Designing a minibinder for a HEPN domain-containing protein

The target is a HEPN domain-containing protein from Lachnospiraceae.

Target sequence: MGLSFIIKKGMEENTMQQNSFLGRGINDYLYAKDSMKDQTQKEYNWPAVIFAQAAEKLLKAVIEVEFVEDSQCIGLMRTHNLRTIVAKILEKFPDAKLNAKDCKWLGDFYFDARYPGDDFIVVTLEDGLEAMRIVENILKEVEKILTSKEARSLFEQIRG

Starting binder sequence: SIMEKIEKVIEFILEKLEKNGAITFSDFSHSMEELAEEGDKEDFELFIELFKEEGKKRPKLTKRQVDSIANSVRSYLEYLLELEEEAQ

Folding the sequences together gives this model.
């Protein structure tokens, strides 16, 4: 059984389960959104990182479902380069309103290599709210692309 | 020129550190994108060296503040290099 078959099998199970890339991406978004409700915090580094992780999972959900036969699929599933993933999605879905620059900015949170106590880069409330807006746009566009019954069921979690 | 860009970004970051004790993620990320648009790896290395030199001249700044930002710039450079390798 080749690697391509293993990835395809896993992707089919993921689109049918809450523990799929789509399901996990939605859960990350909901968690980070909830953490943004307290707008009196001094820093928003943690929710911003979670928003970046949500974006990555949501974009990879499109790759694993719509690009399973593409020769670049394995590489796209391994990368953290959100700009590259978006560029690939736009090849097949050119009308999707995905912003590569916004996704690049969001991905920067993923590699912000700070450790507690010495970090002089602060993620502000404004930064956290912008990260949330970008993920919400990704959710909207991914929902337009992933239209299976299983995907629609997962997206209902956002609506309450 | 790239050298003018380096000097301008250094001053911007040091001024933010002096004024606020820190820099926002947006200001840092934007600064790094400006460097990346015109500069290569060698330009980032030069930026780090000059940033440390100029930071030492600022009595309001601690060595920890300057070194922490310099390390973050180093980490950003390593991140960019990893993205290039992933694209190949």

All structures and binding outcomes here are computed predictions, and none comes from an assay.

Candidate 1. Binder T24, in a loop, rests against target T124, and binder Q65, in helix 4, lies against target F120. What happens with the replacements T24V and Q65V? Result: The pair is predicted to diminish binding sharply, and the starting design remains the current lead. No reliable bound arrangement emerges. Both positions lose a polar group, but their effects cannot be separated here.

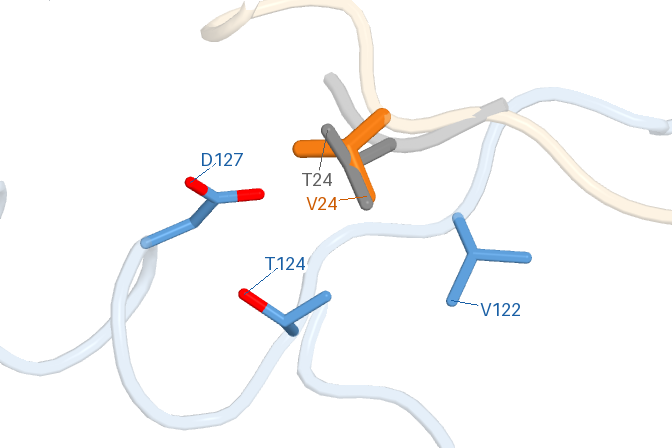
T24V is overlaid on the earlier design's pose near target V122, T124 and D127, with the old side chain gray, the new one orange and target residues blue. Only one of the repeated predictions is pictured each time, with dashes for its possible hydrogen bonds; the discussion ignores those that don't recur across predictions.

Candidate 2. How does Q65M fare alone, putting methionine where glutamine meets target F120? Result: It too is predicted to diminish binding greatly, again without a dependable pose. Both hydrophobic substitutes have now been unfavorable, which suggests that glutamine's polar amide matters, although its contact with F120 does not reveal why.

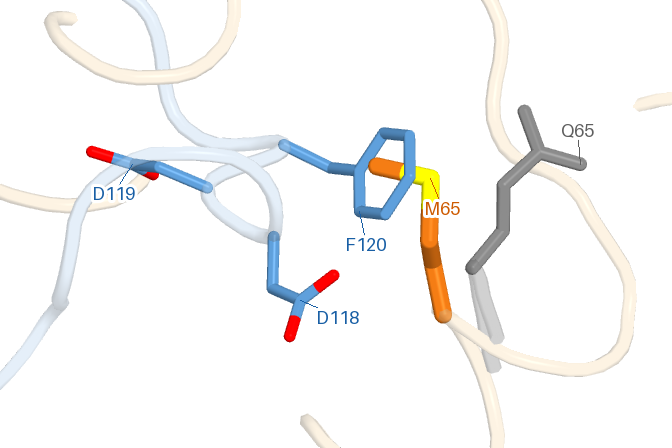
Q65M is overlaid on the earlier design's pose near target D118, D119 and F120.

Candidate 3. In binder helix 2, F25 sits against target W105, D108, F109, I121 and V123, with a backbone hydrogen bond to V122, while binder E33 only grazes target K104. What do F25M and E33D do together? Result: They are predicted to boost binding, and both enter the current lead. M25 gives up W105, keeps the other contacts and reaches target F111 and D112. D33 forms a salt bridge with K104, and binder S26 shifts its hydrogen bond from target D127 to W105. A flexible methionine may fit this largely hydrophobic patch better than a rigid ring, but either replacement could contribute.

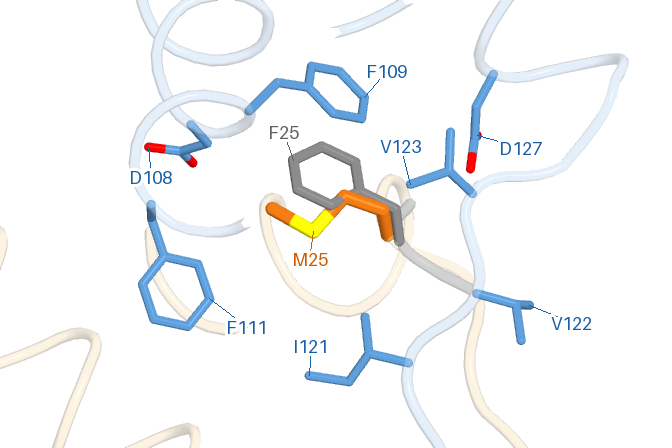
F25M is shown with target D108, F109, F111, I121, V122, V123 and D127.

Candidate 4. Binder S26, in helix 2, now touches and hydrogen-bonds to target W105. What follows when S26G removes its side chain? Result: The replacement is predicted to boost binding and is carried forward. The backbone of G26 hydrogen-bonds to both W105 and target D127, and binder A22 gains contact with target V122, although binder D33 leaves target K104. Glycine probably lets the helix approach closely enough for its backbone to do the bonding.

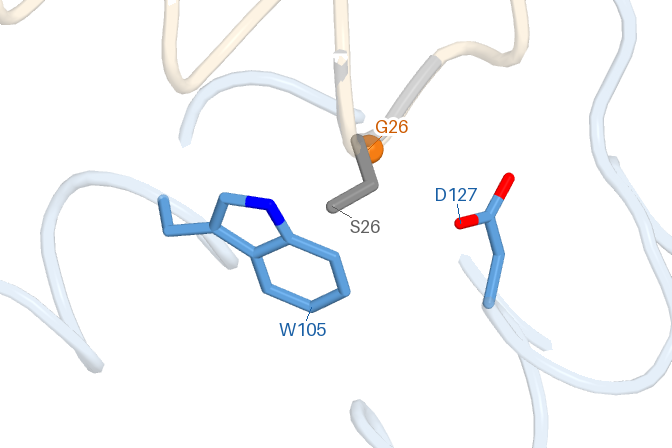
S26G is shown with target W105 and D127.

Candidate 5. Binder M25 covers target D108, F109, F111, D112, I121 and V123. Binder L83, in helix 4, touches target H80 and N81, with a backbone hydrogen bond to the latter. What is the effect of M25A with L83E? Result: Together they are predicted to diminish binding substantially. A25 keeps its backbone bond to target V122 but otherwise touches only F109 and V123, while E83 loses H80 and the hydrogen bond. Alanine probably leaves the patch underfilled, though the added charge at 83 may share the blame.

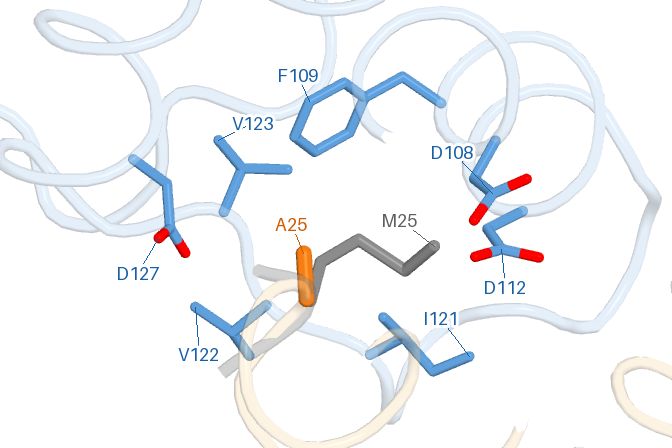
M25A is shown with target D108, F109, D112, I121, V122, V123 and D127.

Candidate 6. What if M25F alone returns phenylalanine to the patch that methionine occupies around target F109, I121 and V123? Result: This reversal is predicted to diminish binding steeply. F25 touches the same residues as M25, so its contacts do not explain the drop. Elsewhere, binder A22 loses target V122, and binder D33 trades target R83 for K104 while nearing the like-charged D108. The ring may seat the helix differently, and the comparison supports methionine in its own right.

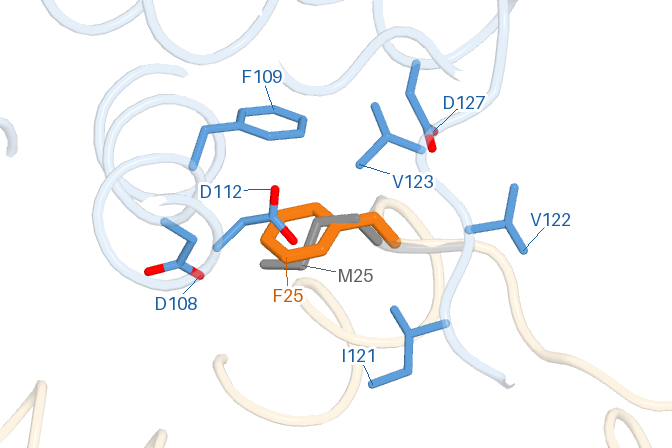
M25F is shown with target D108, F109, D112, I121, V122, V123 and D127.

Candidate 7. Binder E86, late in helix 4, rests on target T79 and hydrogen-bonds to it and to the backbone of target H80. Does removing its charge with E86Q matter? Result: Predicted binding is essentially unchanged, and the current lead keeps E86. Glutamine preserves these contacts, so hydrogen bonding seems to count for more here than charge.

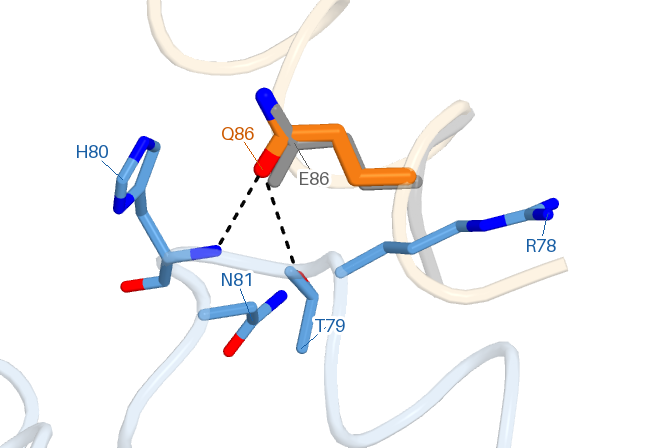
E86Q is shown with target R78, T79, H80 and N81.

Candidate 8. Binder E84, also in helix 4, only brushes target N81. What does shortening it with E84D do? Result: The prediction stays about level, and the replacement is not kept. D84 is just as marginally in touch with N81, as one might expect of a position at the edge of the interface.

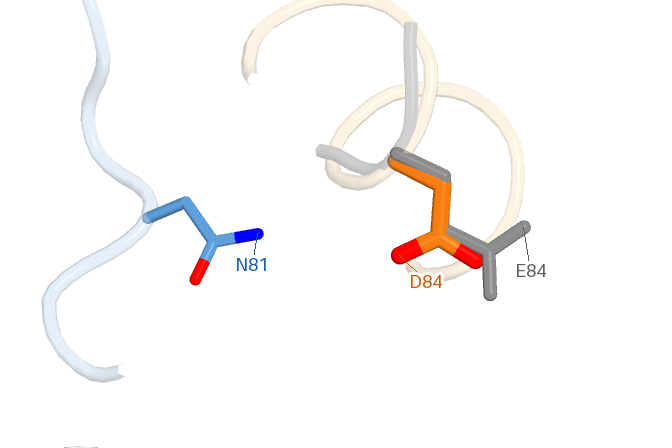
E84D is shown with target N81.

Candidate 9. Binder Y79, in helix 4, lies against target D108 and F111 and hydrogen-bonds to the backbone of target G107. How does Y79R compare? Result: It is predicted to diminish binding markedly. Arginine still touches F111, but it loses D108 and the G107 bond and brings positive charge near target R114. Binder F28 also loses F111. Repulsion and the loss of tyrosine's well-placed ring and hydroxyl are plausible causes.

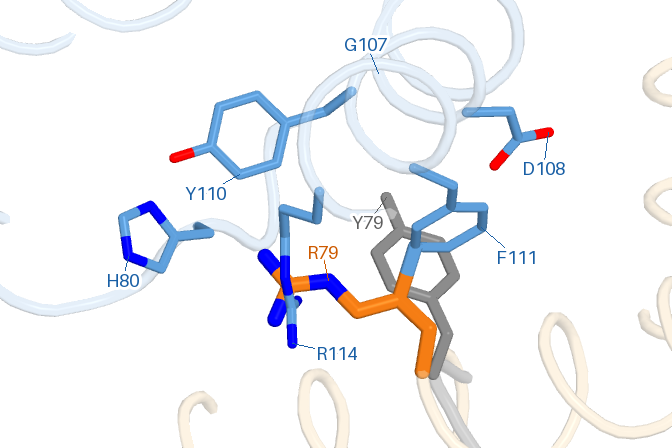
Y79R is shown with target H80, G107, D108, Y110, F111 and R114.

Candidate 10. Binder F28, in helix 2, nestles against target F111 and I121, and binder E82, in helix 4, forms a salt bridge with target R114. What comes of F28Y with E82D? Result: The combination is predicted to diminish binding by a wide margin. Y28 retains only I121, D82 has no lasting contact with the target, and binder G26 loses its bond to target W105. The hydroxyl may disturb a hydrophobic site, and aspartate may be too short to reach R114. Either could account for the loss.

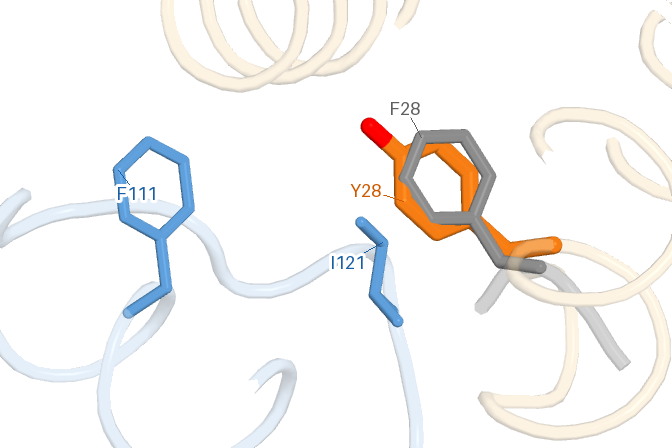
F28Y is shown with target F111 and I121.

Candidate 11. Binder G26 bonds through its backbone to target W105 and D127. Binder S68, in helix 4, hydrogen-bonds to target D118 and touches F120. How does the interface respond to G26W and S68F? Result: These replacements are predicted to diminish binding. W26 rests on W105 without the backbone bonds, and F68 spreads over target G117, D118, F120 and I121 without serine's hydrogen bond. Binder S72 also loses its bond to D118. The added bulk apparently fails to repay the lost polar contacts, though neither replacement is tested alone.

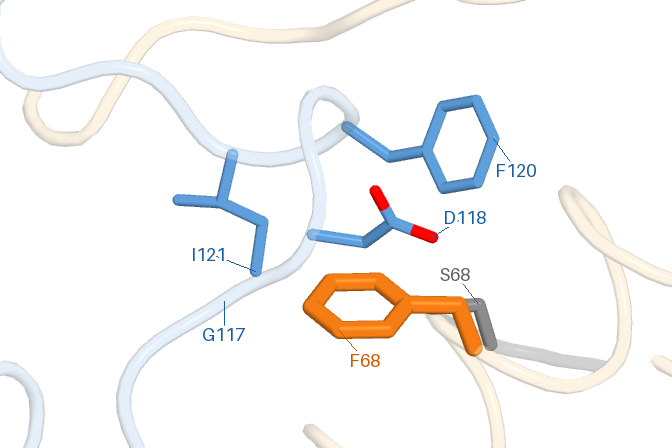
S68F is shown with target G117, D118, F120 and I121.

Candidate 12. What happens when F28V puts a smaller hydrophobic side chain in place of the ring touching target F111 and I121? Result: Valine is predicted to diminish binding severely, and the complex has no trustworthy pose. It may be too short to span those residues, and its branched shape is also less suited to a helix.

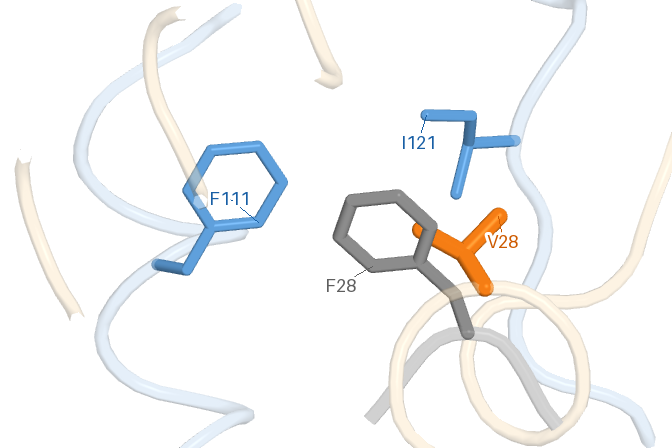
F28V is overlaid on the earlier design's pose near target F111 and I121.

Candidate 13. Binder I23, in the loop before helix 2, touches target I121 and forms backbone hydrogen bonds with target F120 and V122. Binder L83 contacts target H80 and N81. What do I23M and L83M change? Result: Predicted binding holds roughly steady, and the current lead stands. M23 loses I121 but keeps the backbone bonds. M83 still touches H80 and N81 without the hydrogen bond, and binder E86 loses some of its contacts. The backbone pairing at 23 may matter more than the exact hydrophobic side chain.

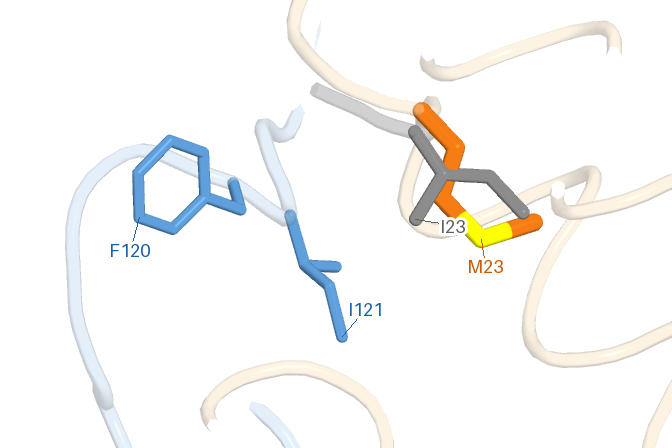
I23M is shown with target F120 and I121.

Candidate 14. Binder T24 leans on target T124, and binder M25 fills the neighboring patch that includes target F111 and D112. How do T24S and M25Y fare together? Result: The pair is predicted to diminish binding heavily. S24 only skims the target. Y25 gains hydrogen bonds to the backbone of target F109 and, through its own backbone, to target D127, but it loses F111 and D112. Given the M25F outcome, the ring is the likelier cause, although this pair cannot establish that.

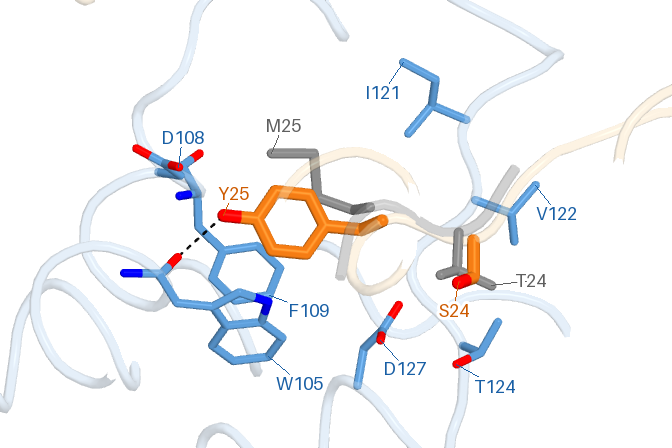
M25Y and T24S are shown with target W105, D108, F109, I121, V122, T124 and D127.

Candidate 15. What does F28Y do by itself, adding a hydroxyl to the ring that meets target F111 and I121? Result: It is predicted to diminish binding drastically, leaving no credible bound pose. Tyrosine is therefore enough to cause a large predicted loss without E82D. Together with F28V, this suggests a site that needs both phenylalanine's size and its nonpolar tip.

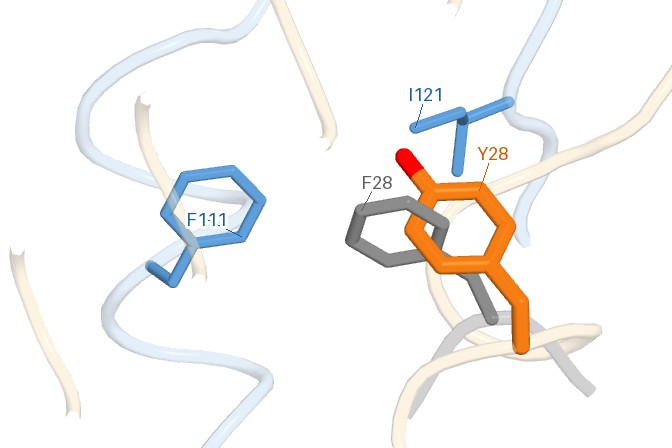
F28Y is overlaid on the earlier design's pose near target F111 and I121.

Candidate 16. And what of T24S alone, which removes a methyl group from the binder residue resting on target T124? Result: Serine is predicted to boost binding and joins the current lead. S24 makes only glancing contact with target I121, V122, T124 and D127, and binder A22 loses V122, so the contacts do not explain the gain. A smaller polar residue may let the loop settle more comfortably. This outcome also points to M25Y as the liability in candidate 14.

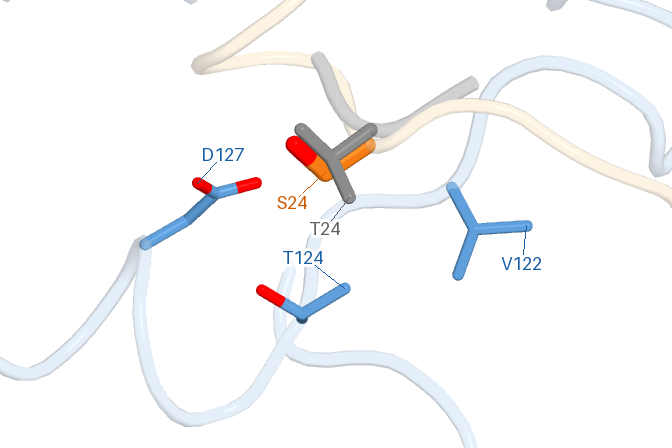
T24S is shown with target V122, T124 and D127.

Candidate 17. Binder S29, in helix 2, touches and hydrogen-bonds to target D108, while binder Y79 lies on target F111 and bonds to the backbone of G107. What is the outcome of S29H with Y79W? Result: They are predicted to diminish binding. H29 touches target W105, D108 and F109 and hydrogen-bonds to D112 and the W105 backbone. W79 touches target Y110 and F111 and bonds to D108 instead of G107. However, binder M25 and F28 both lose F111, and M25 also loses D108. One or both larger side chains may be displacing the central contacts.

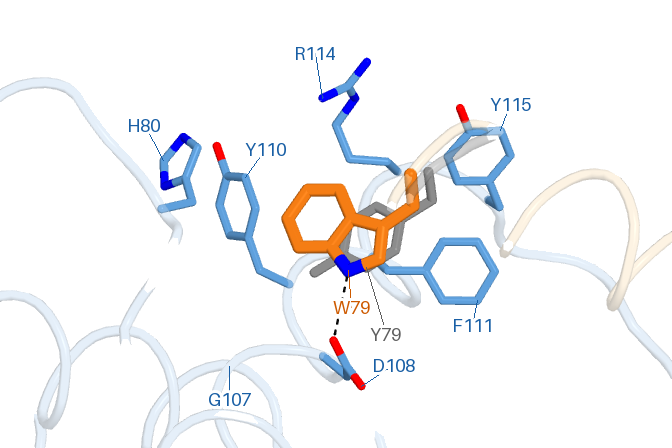
Y79W is shown with target H80, G107, D108, Y110, F111, R114 and Y115.

The best design overall is candidate 16, which carries T24S, F25M, S26G and E33D. It is predicted to bind far better than the starting design, with a confidently modelled interface.

Final binder sequence: SIMEKIEKVIEFILEKLEKNGAISMGDFSHSMDELAEEGDKEDFELFIELFKEEGKKRPKLTKRQVDSIANSVRSYLEYLLELEEEAQ

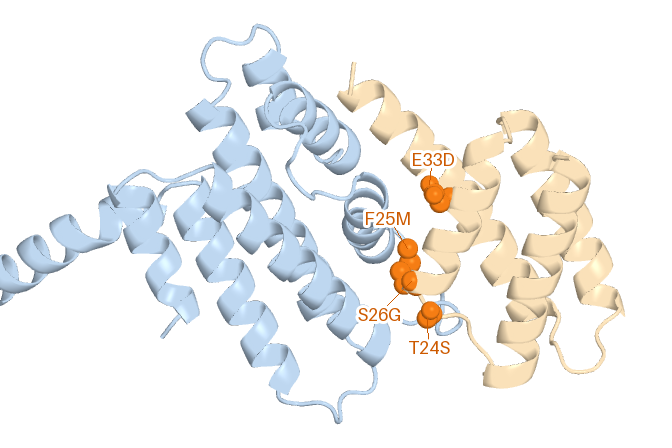
The whole final complex is shown with the target pale blue, the binder pale orange and the side chains that differ from the start as orange spheres.

The predictions favor a binder that pairs its backbone with target F120 and V122, through positions 23 and 25, and closely fits the hydrophobic surface of target F109, F111, I121 and V123. They favor flexible methionine at binder position 25 and phenylalanine at 28. Beside these, they prefer a small polar serine at 24 and a glycine at 26 whose backbone can reach target W105 and D127.

On binder helix 4, the predictions favor glutamine at 65 against target F120 and tyrosine at 79 against target F111 and G107. Acidic binder residues D33, E37 and E82 meet target R83, K101 and R114, respectively, although their individual value is untested. Binder positions 84 and 86 tolerate conservative replacements, as do 23 and 83 when changed together.

The predictions argue against aromatic rings at binder position 25, valine or tyrosine at 28, methionine at 65 and arginine at 79. Alanine at 25 and bulky residues at 26, 29 and 68 also look unfavorable, though each is tested only in a pair. Throughout, they favor preserving the close central fit over adding contacts with larger side chains.